# Residue replacements in a nanobody against a Microgenomates group toxin

Target, a toxin from the Microgenomates group: MKTVKLVFAFAWDKGNREKPKQHGLTLEETEEAFFDENKIIFADWKHSVTEQRVTLFGKTKQGKLLNITYINRGSKIRIITARPINKREVHLYEKAT

Starting nanobody, numbered sequentially along its chain: QVQLQESGGGLVQAGGSLRLSCKASGIENGERQDTWYRQAPGKERELVALIQSKQNSRTVDSVKGRFTISRDNVQNTVYLEMNNLKPEDTAVYYCNAFDLRSSLAYWGQGTQVTVSS

A model of the two together, with the target as the first chain:
Amino acid sequence: MKTVKLVFAFAWDKGNREKPKQHGLTLEETEEAFFDENKIIFADWKHSVTEQRVTLFGKTKQGKLLNITYINRGSKIRIITARPINKREVHLYEKAT
Amino acid sequence: QVQLQESGGGLVQAGGSLRLSCKASGIENGERQDTWYRQAPGKERELVALIQSKQNSRTVDSVKGRFTISRDNVQNTVYLEMNNLKPEDTAVYYCNAFDLRSSLAYWGQGTQVTVSS
Repeated sequence: MKTVKLVFAFAWDKGNREKPKQHGLTLEETEEAFFDENKIIFADWKHSVTEQRVTLFGKTKQGKLLNITYINRGSKIRIITARPINKREVHLYEKAT
Repeated sequence: QVQLQESGGGLVQAGGSLRLSCKASGIENGERQDTWYRQAPGKERELVALIQSKQNSRTVDSVKGRFTISRDNVQNTVYLEMNNLKPEDTAVYYCNAFDLRSSLAYWGQGTQVTVSS
């Protein structure tokens, strides 16, 4: 029997609570993308100067595809940006097999 | 310590083929994603292909149907098979391994691919 072993704790504060809302996303929708079994994750080398930034493409429960940039702060995830995925990115996500 | 060791680059005529290899040591085989990036002269580093499992891989549109990423878990090696190469594929190709649990990323040194017309 397979069990879900991924556990995410999120850090929301004044500095990042409004970032998802700028693109019409709730905080809950943004968190949902991390539990997508078909999510893809890769390092954001361009912006990783002092802390390793990570980009995630993941789908919400309602089927909305998101591009999320985040960092790990201790055991918590701190989301930097969250937005809907763009056309080029959709193709990359949809080829999951 | 984690090391990624790239090989297989070189000079090839348009229409030719190359296979890039990225041998990893010191990284666990658990939940991880392996990725090839490339950087052409004067351009930003861009994603080429990624793989999470034998049945879960992706390539970007510009190389779809021409490049295939694969991983040999016994050899701990990731491959990029490049066919029907074009001059615009000329770049330094970098491998990357991402440990999904720790969110740590590791990079190879890069291997040059040059496609002549």

All structures and outcomes here are computed predictions, not experimental measurements.

## p.Ser103Leu and p.Ala105Pro

In the starting nanobody, the first reference, CDR3 Ser103 grazes target Val54, Tyr70 and Asn72, and Ala105 grazes target Ala43 and Gln52. With both replacements in place, the binder is predicted to outbind the reference, and succeeds it.

Leu103 packs against target Phe8, Phe34 and Tyr70, with a backbone hydrogen bond to Tyr70, while Pro105 makes little contact. Burying leucine among aromatic rings probably helps, although neither replacement is tested alone.

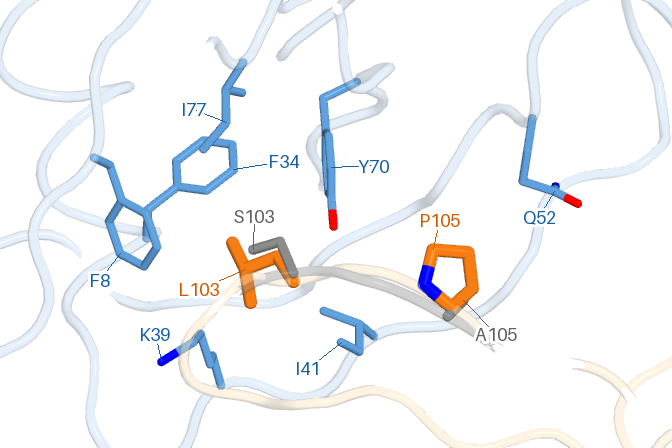
p.Ser103Leu and p.Ala105Pro near target Phe8, Phe34 and Tyr70, with old side chains gray, new ones orange and target residues blue. The close-ups each come from a single predicted structure, whose polar contacts are dashed; some don't hold up in repeat predictions, and the text doesn't count them.

## p.Ser57Lys and p.Arg101Ser

CDR2 Ser57 brushes target Ala96, and CDR3 Arg101 rests on target Leu6. Predicted binding is essentially unchanged, and the reference stays. Lys57 remains peripheral and Ser101 only skims the target, suggesting that the arginine side chain is dispensable.

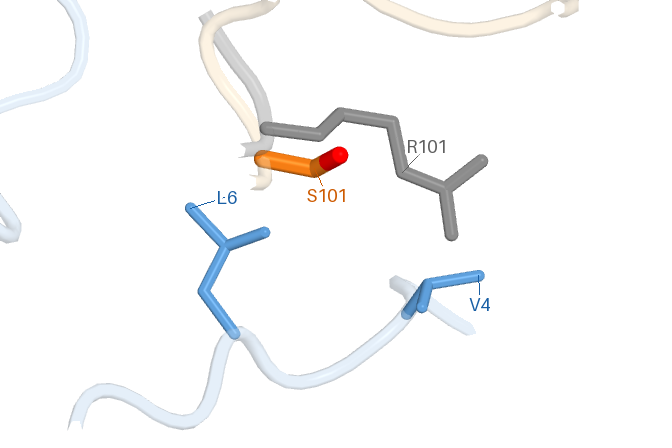
p.Arg101Ser beside target Val4 and Leu6.

## p.Ser53Arg and p.Ser102Thr

CDR2 Ser53 has no stable contact, and CDR3 Ser102 grazes target Asn72. This design's modelled hold is firmer, and it becomes the reference.

Arg53 forms a salt bridge with target Glu37, and Thr102 packs against target Val7. Charge pairing and threonine's added methyl group may both contribute.

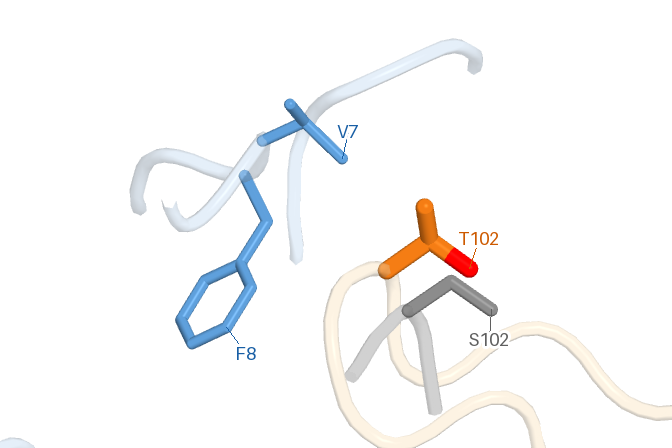
p.Ser102Thr beside target Val7 and Phe8.

## p.Gln33Tyr and p.Arg101Trp

CDR1 Gln33 packs against target Ile41 and hydrogen-bonds to its backbone; binder Arg101 pairs backbone to backbone with target Val7. The predicted advantage goes to the reference by a wide margin. The design cannot be placed reliably on the target, so crowding by the aromatic rings is only a conjecture.

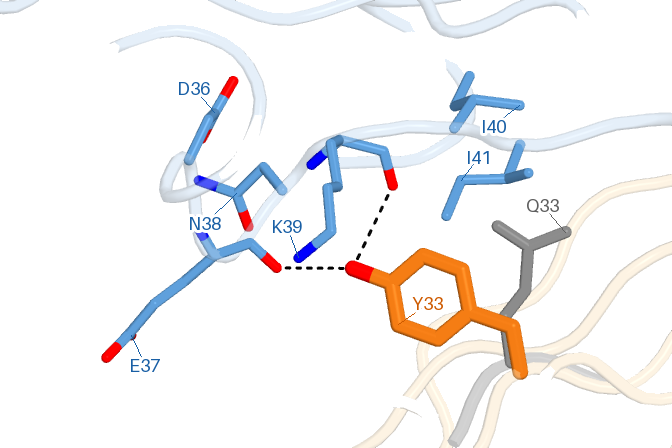
p.Gln33Tyr near target Lys39, Ile40 and Ile41.

## p.Ser57Asn and p.Leu100Val

Binder Ser57 lightly touches target Lys95, and CDR3 Leu100 skims target Leu6, Lys39 and Ile41. With these replacements, the binder is expected to underperform the reference.

Asn57 has no stable contact, Val100 only grazes target Lys39, and binder Arg53 loses its salt bridge. The cost may therefore be indirect.

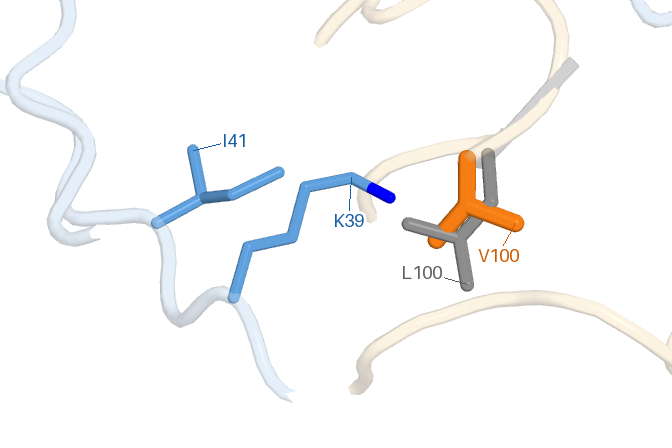
p.Leu100Val beside target Lys39 and Ile41.

## p.Arg53Gln and p.Asn56Tyr

In CDR2, Arg53 pairs with target Glu37, and Asn56 hydrogen-bonds to the backbone of target Ala96. Relative to the reference, computed binding deteriorates.

Tyr56 packs against and hydrogen-bonds to target Lys95, but Gln53 finds no partner. Losing the salt bridge and several other contacts plausibly outweighs that gain.

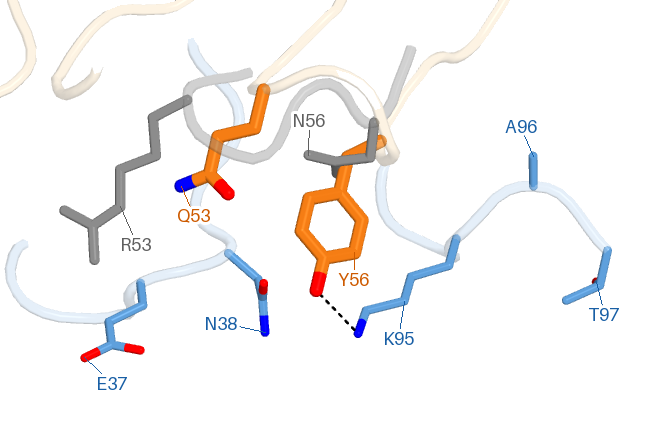
p.Arg53Gln and p.Asn56Tyr with target Glu37, Lys95 and Ala96.

## p.Arg53Tyr and p.Pro105Thr

Binder Arg53 bridges to target Glu37, while Pro105 brushes target Gln52 and Asn72. Judged against the reference, the modelled hold is far looser.

Tyr53 hardly reaches Glu37, Thr105 disengages, and binder residues 102 to 104 each lose contact in part. Removing proline's rigidity may unsettle CDR3, compounding the lost charge pair.

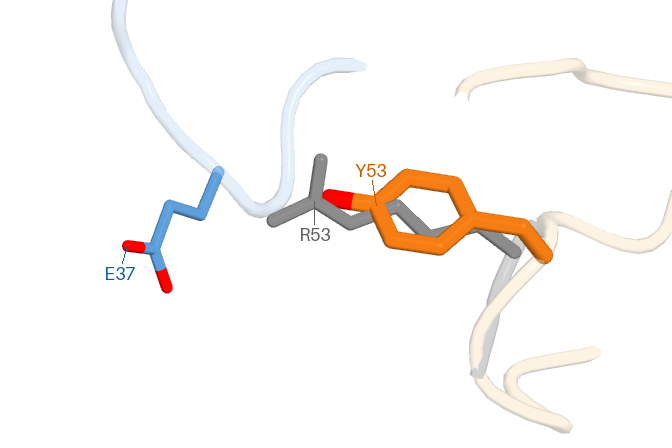
p.Arg53Tyr beside target Glu37.

## p.Arg58Val and p.Phe98Val

CDR2 Arg58 lies against target Leu92 and Lys95, hydrogen-bonding to the Leu92 backbone. CDR3 Phe98 covers target Ile41, Phe42 and Val54. The predicted advantage goes to the design, which becomes the reference.

Val58 packs against target Lys95 and Ala96, Val98 keeps target Ile41, and binder Pro105 gains target Val54. Smaller nonpolar side chains may let the surfaces settle closer.

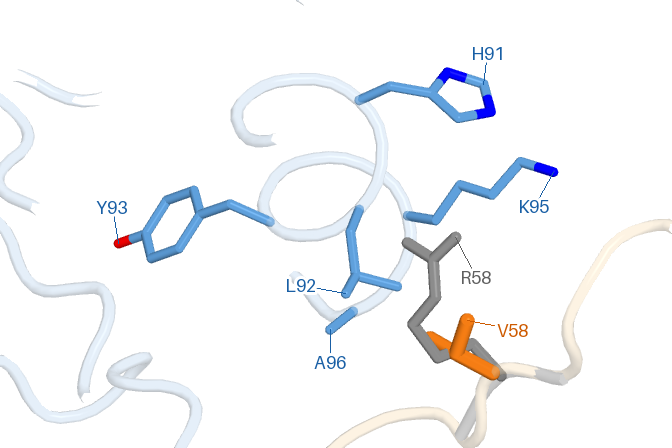
p.Arg58Val near target Leu92, Lys95 and Ala96.

## p.Gln55Asp and p.Arg101Ala

CDR2 Gln55 has no lasting contact, and binder Arg101 bonds through its backbone to target Val7. With both replaced, the binder is predicted to match the reference, which is retained.

Asp55 stays free, and Ala101 keeps the backbone bond, which apparently needs no long side chain. Binder Gln33 loses a hydrogen bond to target Lys39 at no evident cost.

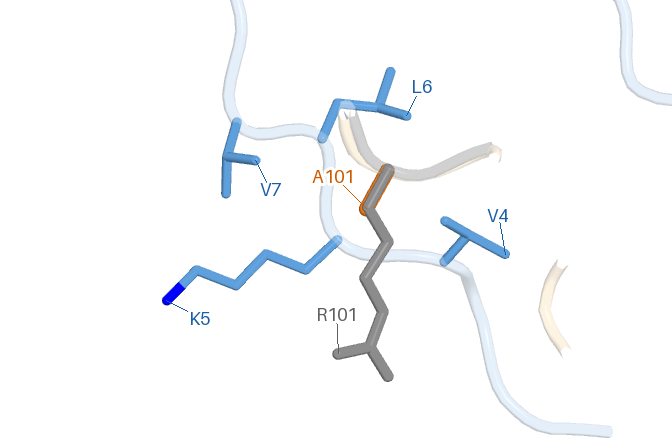
p.Arg101Ala near target Leu6 and Val7.

## p.Leu50Asp and p.Thr102Leu

CDR2 Leu50 skims target Ile40, Phe42 and Ala96. Binder Thr102 packs against target Val7 and bonds through its backbone to target Asn72. Predicted binding deteriorates sharply.

Leu102 preserves those contacts, whereas Asp50 makes none, and binder Gln33 and Gln52 lose their bonds to the target Lys39 backbone. A carboxylate beside a hydrophobic surface is the likelier cause, since shedding its water is costly.

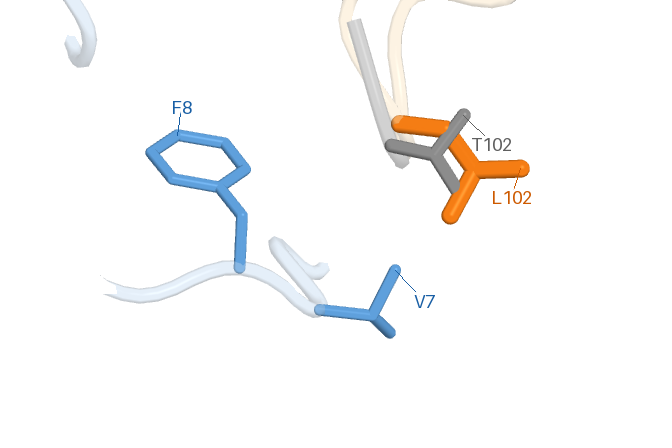
p.Thr102Leu beside target Val7 and Phe8.

## p.Val58Asn and p.Thr102Val

Binder Val58 rests on target Lys95 and Ala96, and Thr102 contacts target Val7 and Asn72. The design's computed hold is looser than the reference's.

Asn58 keeps its packing and adds a bond to the target Leu92 backbone. However, Val102 leaves Val7, and binder Asp61 loses a salt bridge to Lys95, losses that may exceed the gain.

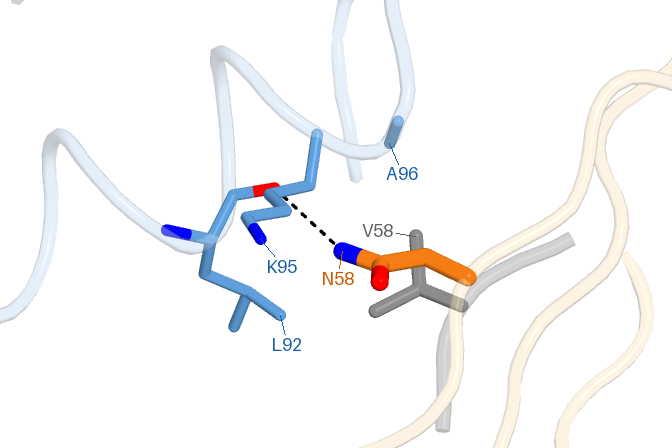
p.Val58Asn near target Leu92, Lys95 and Ala96.

## p.Asn56Phe and p.Arg101Tyr

Binder Asn56 grazes target Ala96 and Thr97, and Arg101 shares a backbone bond with target Val7. In predicted binding, the reference has the advantage.

Phe56 packs against target Ala96 and Tyr101 against target Lys5, but the Val7 bond disappears, as does the salt bridge from binder Glu44 to target Lys46. A bulky ring at 101 may pull the backbones apart.

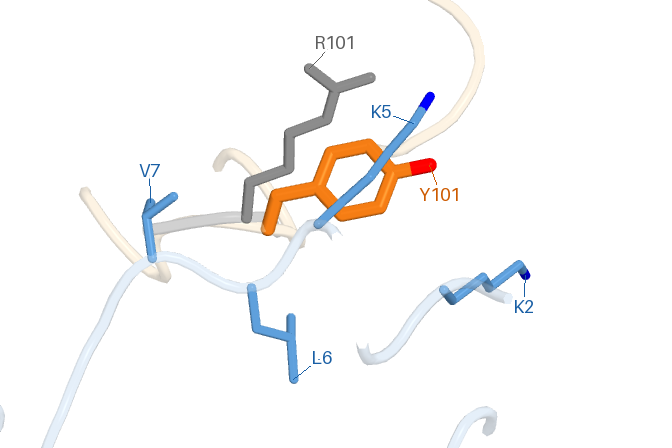
p.Arg101Tyr near target Lys5 and Val7.

## p.Asn96Gln and p.Pro105Asp

In CDR3, Asn96 brushes target Ala43, and Pro105 sits against target Gln52 and Val54. With these replacements, the binder is predicted to fall short of the reference.

Neither new residue makes a stable contact, and binder Glu44 and Asp61 lose their salt bridges. Aspartate is probably a poor substitute for proline's nonpolar ring.

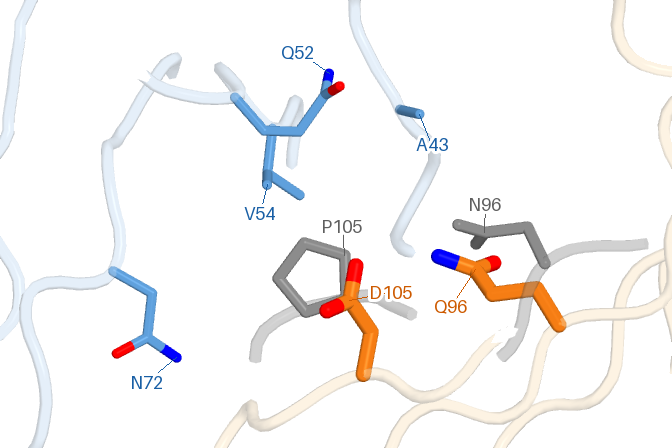
p.Asn96Gln and p.Pro105Asp with target Ala43, Gln52 and Val54.

## p.Arg101Leu and p.Leu103Ile

Binder Arg101 bonds to target Val7. Leu103 nestles among target Phe8, Phe34, Tyr70 and Ile77, its backbone bonding to Tyr70 and Asn72. Modelled binding deteriorates relative to the reference.

Leu101 keeps the Val7 bond. Ile103 retains the packing and adds target Ile41, but loses the Asn72 bond, perhaps because branching near the backbone distorts the pairing.

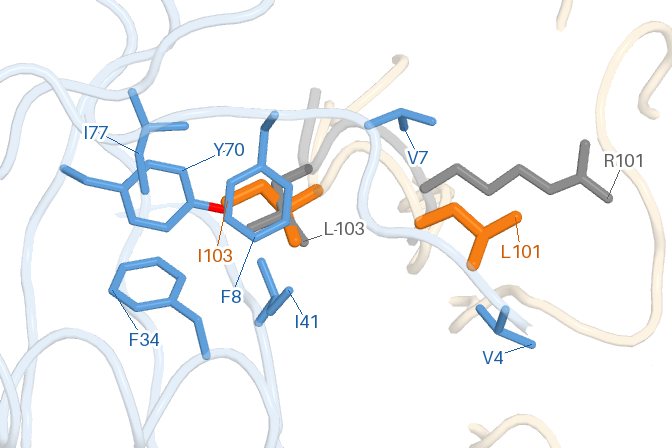
p.Arg101Leu and p.Leu103Ile with target Val7, Phe8, Phe34 and Tyr70.

## p.Arg101Leu and p.Leu103Gly

Binder Arg101 again starts bonded to target Val7, with Leu103 in the aromatic pocket. The design's predicted hold is far looser than the reference's.

Leu101 rests on target Leu6, and Gly103 keeps only the backbone bond to target Tyr70. The preceding design differs only at 103, so the larger loss points to glycine, probably through the emptied pocket.

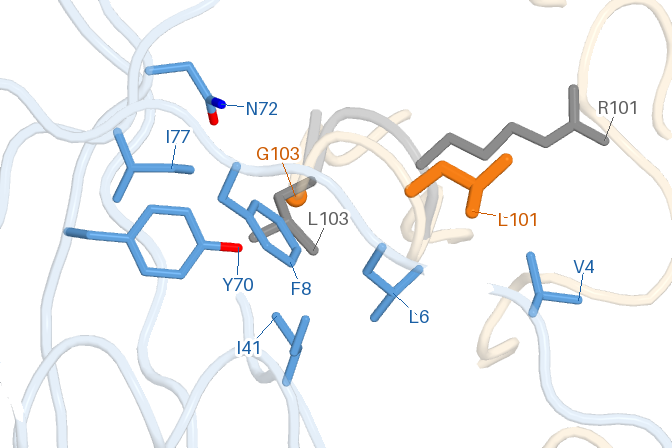
p.Arg101Leu and p.Leu103Gly with target Leu6, Phe8 and Tyr70.

## p.Gln33Ile and p.Gln52Ser

Binder Gln33 packs against target Ile40 and Ile41 and bonds to the backbones of Lys39 and Ile41. CDR2 Gln52 also bonds to target Lys39 and contacts Ile40 and Ala96. The computed advantage lies with the design, making it the reference.

Ile33 keeps the packing without the hydrogen bonds, and Ser52 merely brushes target Ala96. Binder Tyr37, Leu50 and Asn56 gain packing, so a closer nonpolar fit seems to repay the lost polar contacts.

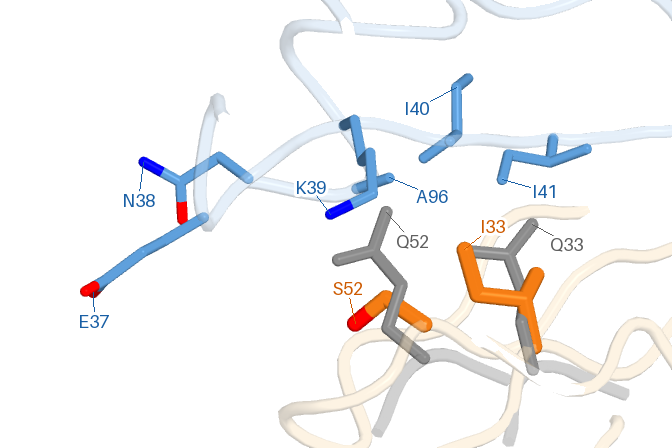
p.Gln33Ile and p.Gln52Ser with target Lys39, Ile40, Ile41 and Ala96.

## p.Lys54Arg and p.Asn96Arg

CDR2 Lys54 hydrogen-bonds to target Asn38, and binder Asn96 grazes target Ala43. With both arginines in place, the binder is predicted to underperform the reference severely.

Arg54 loses the bond. Arg96 packs against target Ile41 and bonds to its backbone, while binder Leu50 leaves target Phe42. A large charged group may be poorly accommodated on this hydrophobic strand.

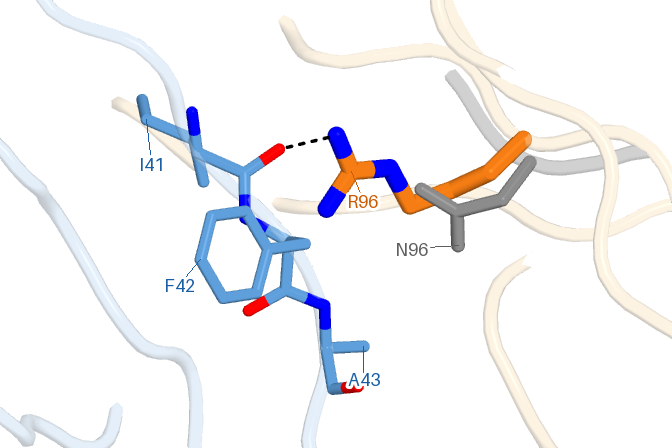
p.Asn96Arg beside target Ile41, Phe42 and Ala43.

## p.Leu100Gln and p.Pro105Glu

Binder Leu100 skims target Leu6, Phe8, Lys39 and Ile41, and Pro105 rests on target Gln52 and Val54. Predicted binding falls far below that of the reference.

Gln100 hydrogen-bonds to target Lys39. Glu105 keeps the packing, adds target Ala43 and bonds to target Gln52, which loses its bond to binder Trp107. These contacts do not explain the drop; burial of polar groups or a floppier loop might.

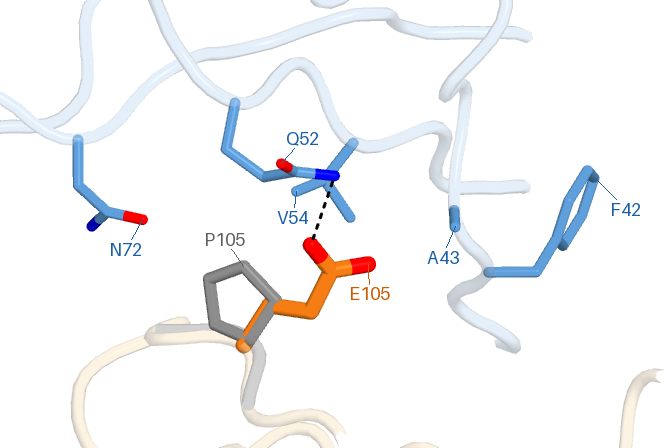
p.Pro105Glu near target Ala43, Gln52 and Val54.

## p.Val58Lys and p.Leu103Lys

Binder Val58 lies against target Leu92, Lys95 and Ala96, and Leu103 fills the aromatic pocket. Judged against the reference, the modelled hold is much looser.

Lys58 retains only Leu92. Lys103 keeps much of the pocket packing but approaches target Lys39, and binder Arg101 loses its bond to target Val7. Charge burial and repulsion are likely contributors.

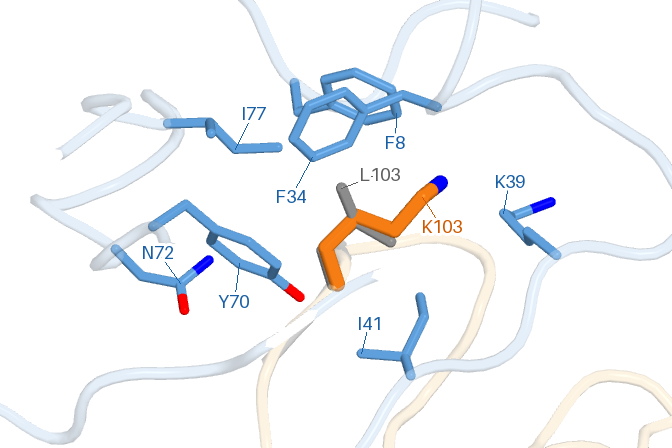
p.Leu103Lys among target Phe8, Lys39, Tyr70 and Ile77.

## The resulting design and what the target favors

The best design carries p.Gln33Ile, p.Gln52Ser, p.Ser53Arg, p.Arg58Val, p.Phe98Val, p.Ser102Thr, p.Ser103Leu and p.Ala105Pro. It is predicted to bind far better than the starting nanobody, with a confidently modelled interface.

Its sequence: QVQLQESGGGLVQAGGSLRLSCKASGIENGERIDTWYRQAPGKERELVALISRKQNSVTVDSVKGRFTISRDNVQNTVYLEMNNLKPEDTAVYYCNAVDLRTLLPYWGQGTQVTVSS

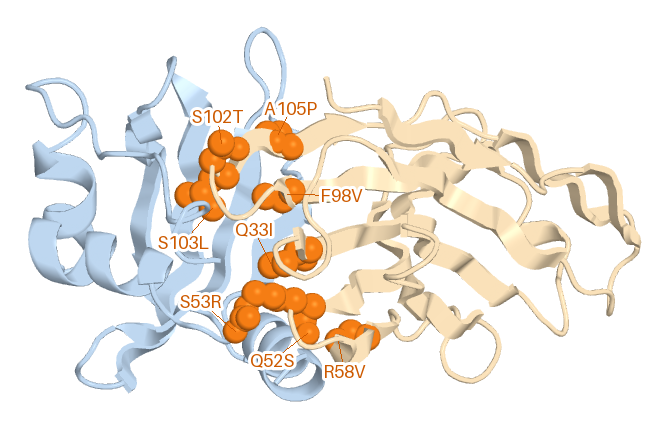
The final complex, with the target pale blue, the binder pale orange and the replaced side chains as orange spheres.

The predictions favor a CDR3 that combines hydrophobic packing with backbone hydrogen bonds. Leucine at 103 suits the pocket of target Phe8, Phe34, Tyr70 and Ile77, while designs with isoleucine, and especially glycine or lysine, fare worse. Thr102 lies against target Val7 and Pro105 against target Gln52 and Val54, and every design replacing either loses ground. Position 101 tolerates serine or alanine, but aromatic residues there accompany losses.

Along target Ile40 to Phe42, the predictions favor aliphatic residues at binder positions 33, 50 and 98, with leucine retained at 100. Binder Val58 meets the target helix around Lys95, and framework Tyr37, Arg45 and Trp107 cover target Ala43 and Trp45. Polar residues suit binder positions 54 and 56, where they find hydrogen-bond partners. Arginine is preferred at 53, although its salt bridge is not among the final contacts.

The main things to avoid are charges on the hydrophobic strand or in the pocket, and replacements that disrupt CDR3 backbone pairing. Extra hydrogen bonds alone do not ensure better predicted binding. Because replacements come in pairs, most single-position preferences remain inferences.